The target is a helix-turn-helix protein.

Target sequence: MISEKEKIILKSFGEHLKSLKEKQELSYREFYKRSGVNTGDIIKYENGETSPNFITIMRLAIGLKIHPTVLLDFDFGIDFSAGLE

Starting binder sequence: MSEKKRRLLEAFKEADREALKVMSEGTGRPEEEVARIFIGDSPESYEEDLEFILKAGLETISDFFEVAFMVGPMSPEAIEAVERFYEAFREAQ

Folding the sequences together gives this model.
């Protein structure tokens, strides 16, 4: 079971991921072919429904042809000093 | 191109066509918009996509068809087309 702060992080990541994919006008099939990440999982990440693991984040960055720091450069929507409570 | 590979290519195209109808109905978007979002703009890429699937295995594309049925109705036409594609894929192995 994930916390409310974790849900906020996942939603924020999903919105950022979707924005990056759409900016490049990538289809889900093309992104899947470039990243090795299944279409169903890409959609779940975009919707904040599940958390990608570290390797999946690297695959998504590969698919977008960006450095992973760019994929992680978004407002996470939480105060990191306050913990995940 | 071998006869098995040609049959697989045609079955793949048919399965995609039916899946797009399913997705179009489920999303309320025109088929051409759904095709651009999910497959891409280039229909001649079907041979490239097929080569990718043959190298990576059936699981790499079956997820796409499952997504179509999550979004739209499980029409008999789409189910049959996807089943024919799976049969053709196994025969081409």
């Amino acid at each position: 079971m994930i916390s409310e702060k974790e849900k906020i992080i996942l939603k924020s990541f999903g919105e950022h991921l979707k924005s990056l994919k759409e900016k490049q006008e990538l289809s889900y099939r093309e992104f899947y072919k470039r990243s090795g990440v299944n279409t169903g999982d890409i959609i779940k990440y975009e919707n904040g429904e599940t958390s990608p693991n570290f390797i999946t984040i690297m695959r998504l960055a590969i698919g977008l042809k960006i450095h992973p720091t760019v994929l992680l450069d978004f407002d996470f929507g939480i105060d990191f000093s306050a913990g995940l409570e | 191109m071998s006869e098995k590979k040609r049959r697989l290519l045609e079955a793949f195209k048919e399965a995609d066509r039916e899946a797009l109808k399913v997705m179009s109905e489920g999303t309320g978007r025109p088929e051409e918009e759904v095709a651009r979002i999910f497959i891409g703009d280039s229909p001649e890429s079907y041979e490239e996509d097929l080569e990718f699937i043959l190298k990576a295995g059936l699981e790499t594309i079956s997820d796409f068809f499952e997504v179509a049925f999550m979004v739209g109705p499980m029409s008999p036409e789409a189910i049959e087309a996807v089943e024919r594609f799976y049969e053709a894929f196994r025969e081409a192995q």

All structures and outcomes here come from computational prediction, not measurement, and real binding may differ.

The first step makes two changes to the binder, I39→V and G40→A. I39, in helix 2, lies against target R29 and hydrogen bonds through its backbone to target S27, which the loop residue G40 only grazes. The variant is predicted to engage the target less strongly than the starting design, which remains the working design. The model cannot place it reliably. Valine may cover R29 less well, or the loop may need glycine's flexibility.

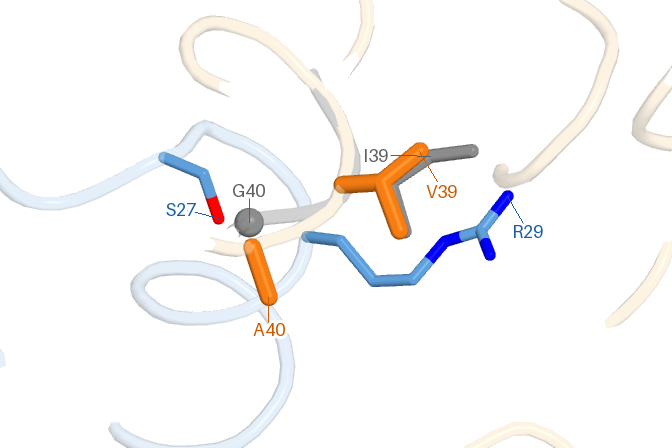
I39→V and G40→A near target S27 and R29, with old side chains in gray, new ones in orange and target residues in blue. Each close-up shows one of several predicted models, with close polar atoms joined by dashes; a bond that most other predictions lack is treated as absent in the text.

Next come F38→E and D63→W. F38, in helix 2, rests on target Y28 and forms a backbone hydrogen bond with target R29. D63, in helix 4, touches target N38 and hydrogen bonds to the backbone of target T39 and G40. The predicted consequence for complex formation is a large loss, and both changes are dropped. No dependable pose emerges. A charge replacing an aromatic ring could be responsible, as could a bulky ring crowding the target's backbone.

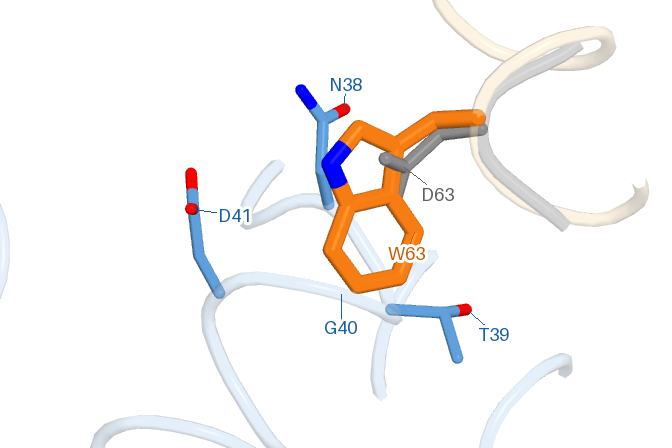
D63→W, laid onto the earlier design's pose, with target N38, T39, G40 and D41.

F38→V is then paired with F52→Y. F38 normally leans on target Y28, and F52, in helix 3, on target Y32 and K33. In the model, the pair appears to impair binding, so it is set aside. The binder's position is uncertain. Valine offers less nonpolar surface and tyrosine adds a hydroxyl that may be awkward to bury, but their effects cannot be separated.

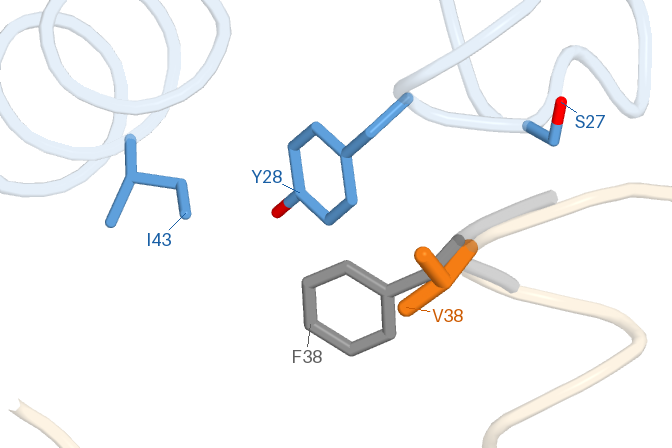
F38→V with target S27, Y28 and I43.

The next step is D63→S alone, replacing the aspartate that meets target N38, T39 and G40. Following this change, the target is expected to be bound better, and the variant becomes the working design. S63 sits against target Y32 and hydrogen bonds with target T39. Nearby, binder T60 gains a hydrogen bond to Y32, and binder F64 settles against target R29 and Y32. A smaller, uncharged side chain probably lets helix 4 fit more comfortably.

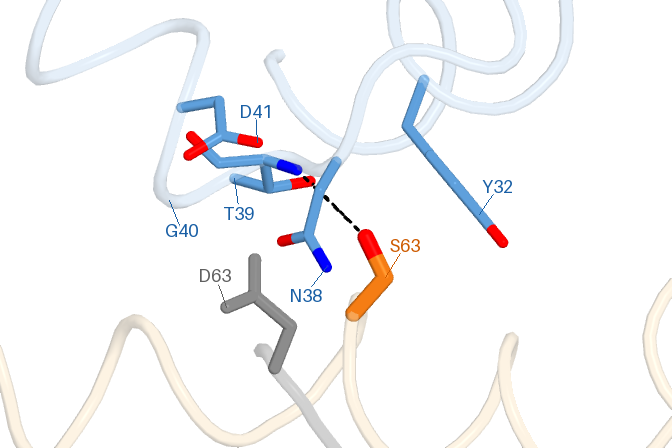
D63→S with target Y32, N38, T39, G40 and D41.

S63→A then removes the hydroxyl from the serine that touches target Y32 and T39. This variant is predicted to engage the target about as strongly as the working design, which keeps its serine. Alanine still touches Y32, but the hydrogen bonds to T39 disappear, along with binder T60's bond to Y32 and helix 4's packing on target I43 and K44. Serine's advantage over aspartate therefore seems to come from its size or neutrality more than its hydrogen bonds.

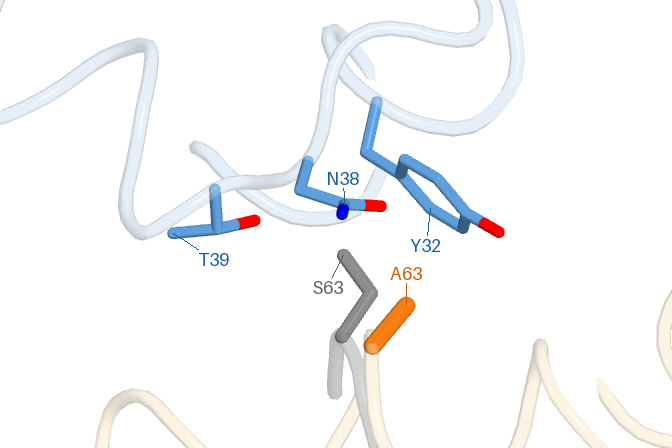
S63→A with target Y32, N38 and T39.

P73→K alters a binder loop residue that has no consistent contact with the target. The computed effect on complex formation is a gain, and K73 is carried forward. The lysine makes no lasting contact either, yet the interface shifts. Binder E59 now hydrogen bonds to target Y32 and N38, while binder T60 leaves Y32 and binder D49 loses its salt bridge to target R29. Replacing a rigid proline may let helix 4 adjust, though that explanation is indirect.

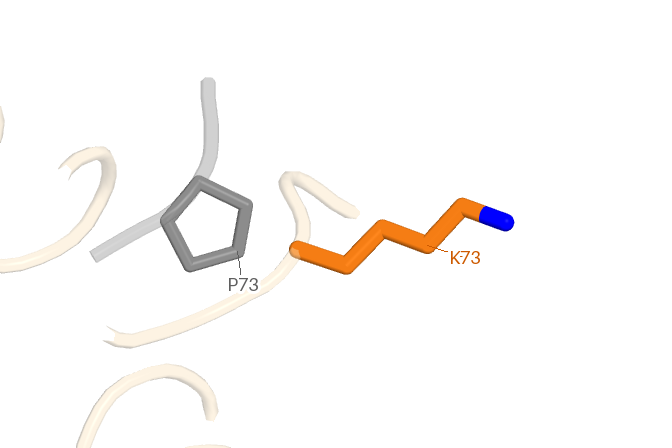
P73→K, with no target residue close enough to draw.

Now F12→T accompanies F38→D. F12, in helix 1, lies against target R29, and F38 against target Y28. As modelled, these changes severely impair binding, and neither is kept. The complex has no trustworthy pose. Both replace a broad ring with a short polar group, which probably leaves the target's tyrosine and the nonpolar stem of its arginine poorly covered.

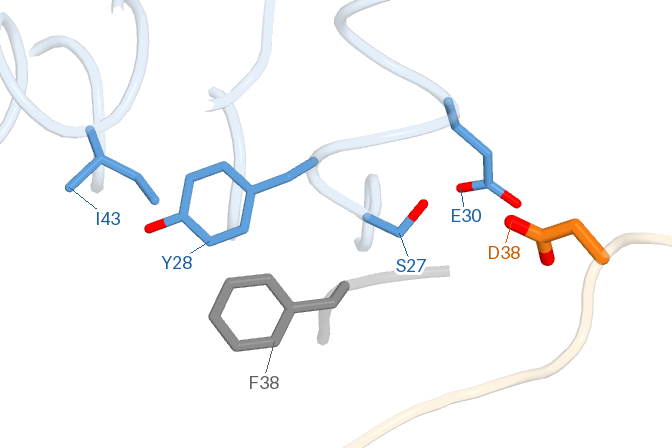
F38→D, laid onto the earlier design's pose, with target S27, Y28, E30 and I43.

The following step combines F52→L with V67→I. F52 spans target Y32 and K33, while V67, in helix 4, just brushes target I43. The target is expected to be bound far worse, so the working design stands. I67 still only brushes I43, and L52 reaches K33 but not Y32. Binder D49 loses its salt bridge to K33, and binder E59 its hydrogen bonds to target Y32 and N38. The missing ring is a plausible cause, though this pair cannot establish it.

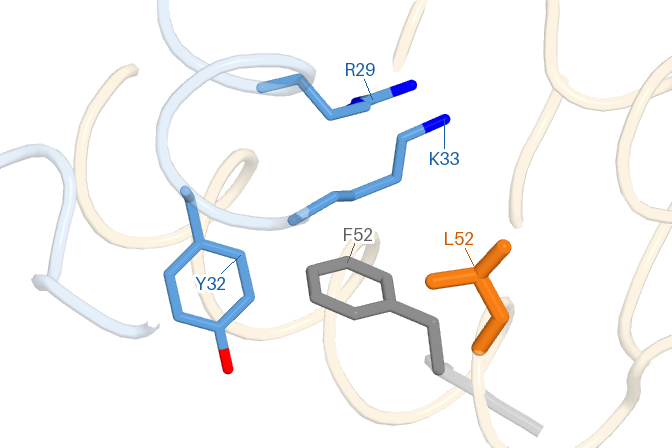
F52→L with target R29, Y32 and K33.

F38→E and F52→L are next tried together, replacing the rings that meet target Y28 and target Y32 and K33, respectively. The variant is predicted to engage the target much less strongly than the working design and is discarded. The model finds no reliable placement, perhaps because two aromatic supports vanish at once.

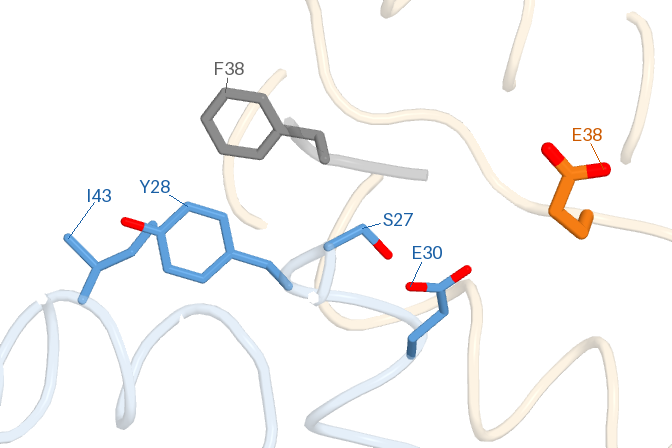
F38→E, laid onto the earlier design's pose, with target S27, Y28, E30 and I43.

Y46→A and M74→V follow. Y46, in helix 3, lightly touches target R29, and the loop residue M74 has no regular target contact. The predicted result for complex formation is a gain, and both changes join the working design. Neither new residue holds a contact with the target. However, binder F38 now reaches target I43, binder E44 forms a salt bridge with target K33, and binder S63 touches target N38, while binder T60 eases away from R29. Trimming the tyrosine may allow closer seating, but either change could be responsible.

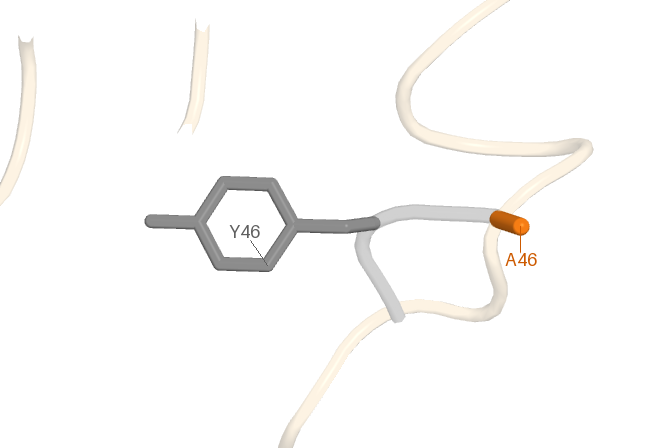
Y46→A, with the old binder laid onto the new pose and no target residue close enough to draw.

The next pair is F12→I and E59→R. F12 rests on target R29, and E59, in helix 4, hydrogen bonds to target Y32 and N38. The model suggests that they badly impair binding, and they are left behind. No credible pose remains to inspect. Isoleucine lacks the flat face that suits an arginine, and the new positive charge may be unwelcome near target R29 and K33.

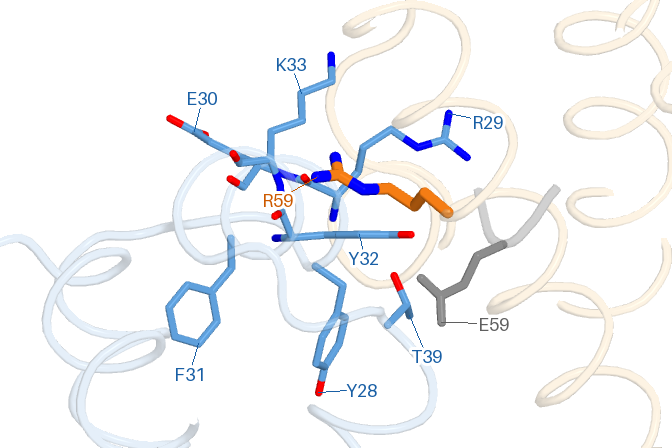
E59→R, laid onto the earlier design's pose, with target residues including R29, Y32, K33 and T39.

F38→W is then combined with T60→A. F38 now contacts target Y28, T39 and I43, while T60, in helix 4, skims target R29 and Y32. Afterward, the target is expected to be bound much worse, so neither change stays. W38 keeps the same partners and backbone hydrogen bond, and A60 sits against Y32. However, binder V67 loses target I43, and binder E66 loses a salt bridge to target K44. The larger ring may push helix 4 away.

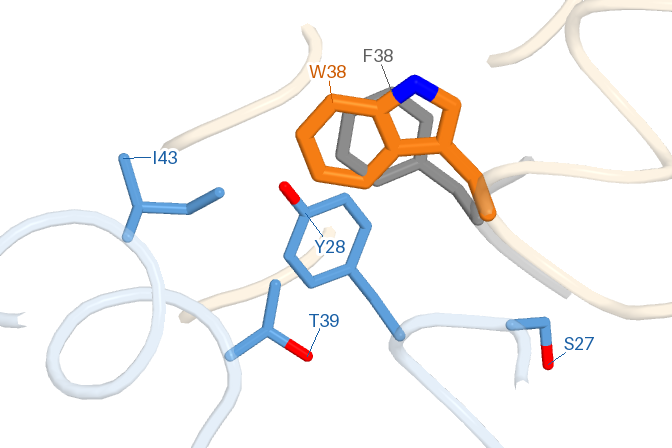
F38→W with target S27, Y28, T39 and I43.

T60→A returns with S75→T. T60 makes only glancing contact with target R29 and Y32, and the loop residue S75 makes none consistently. This variant is predicted to engage the target about as strongly as the working design, which is retained. Both positions keep much the same contacts. Alanine seems tolerated at position 60, which points to tryptophan as the likelier problem in the previous step.

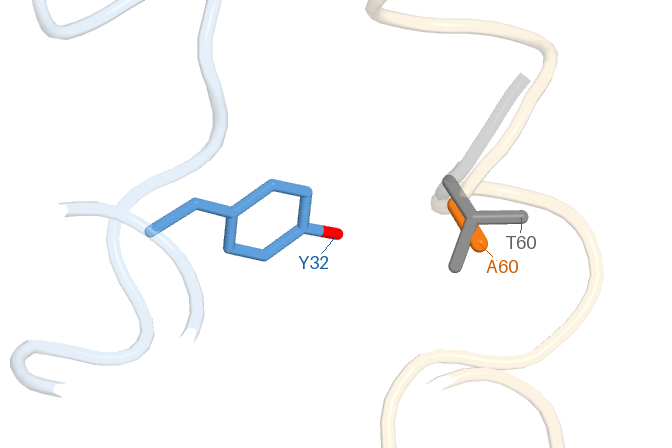
T60→A with target Y32.

F65→Y and M70→Q change two helix 4 residues that have no stable target contact in the working design. The computed consequence for complex formation is a gain, and both are adopted. Neither new side chain engages the target, so contacts do not explain the result. More polar groups may simply suit these positions on the binder.

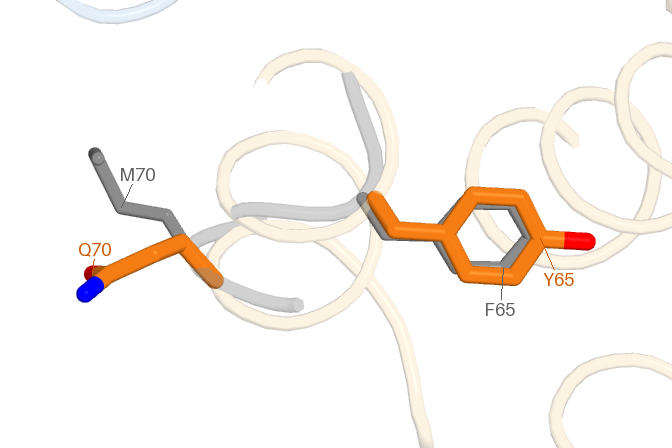
F65→Y and M70→Q, with no target residue close enough to draw.

F52→L is now made alone, removing a ring that touches target R29, Y32 and K33. In the model it greatly impairs binding, and phenylalanine stays. Leucine retains only K33. Binder F38 loses target T39 and I43, and binder D49 loses its salt bridge to K33. New contacts from binder A56, E59 and T60 do not compensate. The broad ring probably bridges these target side chains in a way leucine cannot.

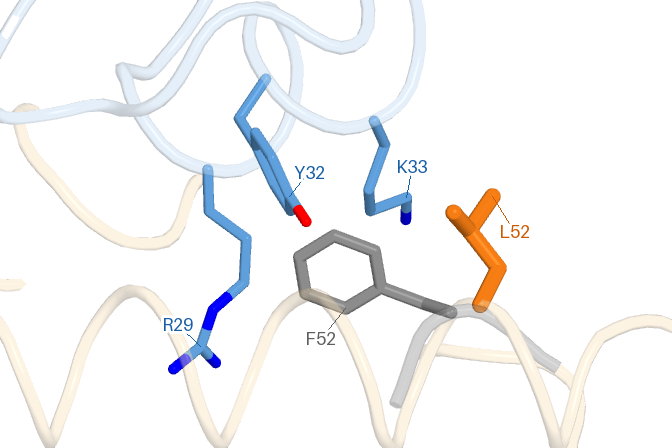
F52→L with target R29, Y32 and K33.

D16→E lengthens the helix 1 side chain that forms a salt bridge with target R29. The target is expected to be bound far worse, and the change is rejected. E16 still pairs with R29, but binder D49 loses its bridge to target K33 and binder S63 loses target N38. Accommodating the extra carbon may displace the binder, so preserving a charge is not necessarily enough.

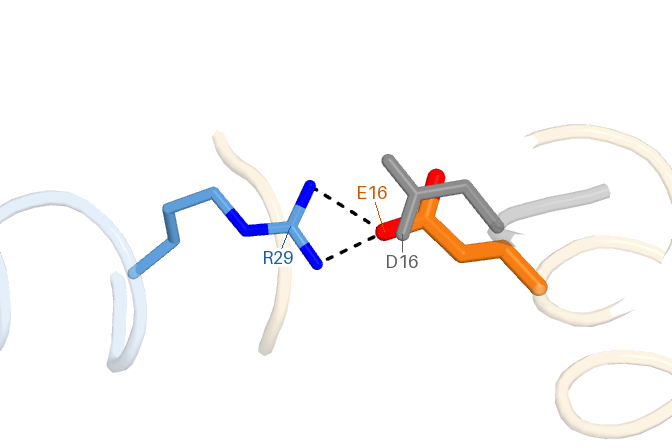
D16→E with target R29.

F64→V shrinks a helix 4 residue that only grazes target R29. The variant is predicted to engage the target less strongly than the working design and is not kept. V64 brushes target R29 and T39, and binder T60 gains a backbone hydrogen bond to R29. These contacts do not account for the loss, though the ring may support the binder's own packing.

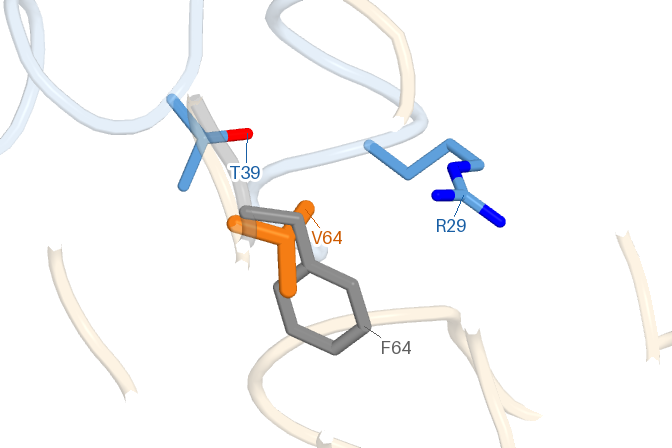
F64→V with target R29 and T39.

I37→S replaces a helix 2 residue that lies against target Y28 and shares a backbone hydrogen bond with it. The predicted effect on complex formation is a large loss, so isoleucine remains. Serine preserves the hydrogen bond but loses the packing, suggesting that nonpolar contact with Y28 matters in its own right.

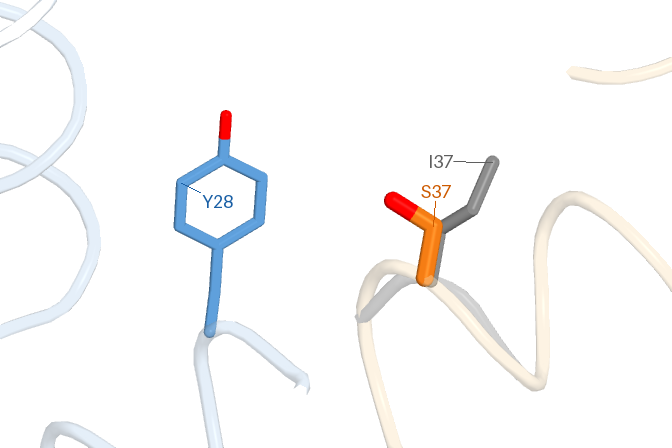
I37→S with target Y28.

The best design overall carries Y46→A, D63→S, F65→Y, M70→Q, P73→K and M74→V. It is predicted to bind far better than the starting design, with a confidently modelled interface.

Final binder sequence: MSEKKRRLLEAFKEADREALKVMSEGTGRPEEEVARIFIGDSPESAEEDLEFILKAGLETISSFYEVAFQVGKVSPEAIEAVERFYEAFREAQ

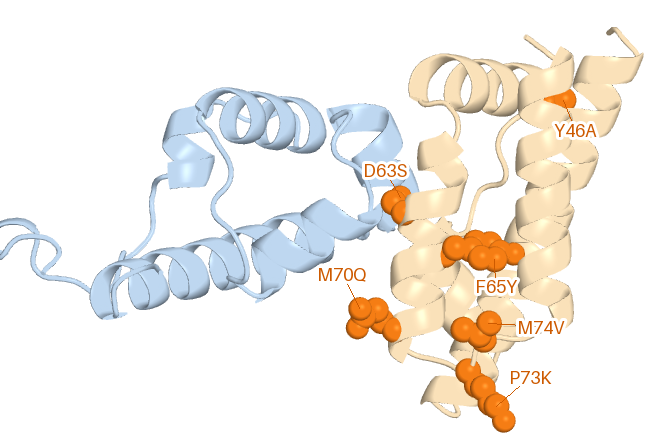
The whole final complex, with the target in pale blue, the binder in pale orange and side chains that differ from the start as orange spheres.

The predictions favor a binder whose I37, F38 and I39 make backbone hydrogen bonds along target S27 to R29 while supplying nonpolar cover. Binder position 37 needs a hydrophobic side chain against target Y28, and position 52 is best served by phenylalanine across target R29, Y32 and K33. Phenylalanine also looks preferable at binder positions 38 and 12, although these were only changed alongside others. Acidic binder residues meet the target's positive charges, with the short D16 at R29, and E44 and D49 at K33. In helix 4, the model favors a small, uncharged residue at 63 and phenylalanine at 64, with V67 resting on target I43.

The predictions argue against shrinking these hydrophobic residues or lengthening D16 and, less certainly, against charge or extra bulk at binder position 38. Positions with little or no target contact are worth exploring, since most of the predicted gains arise there.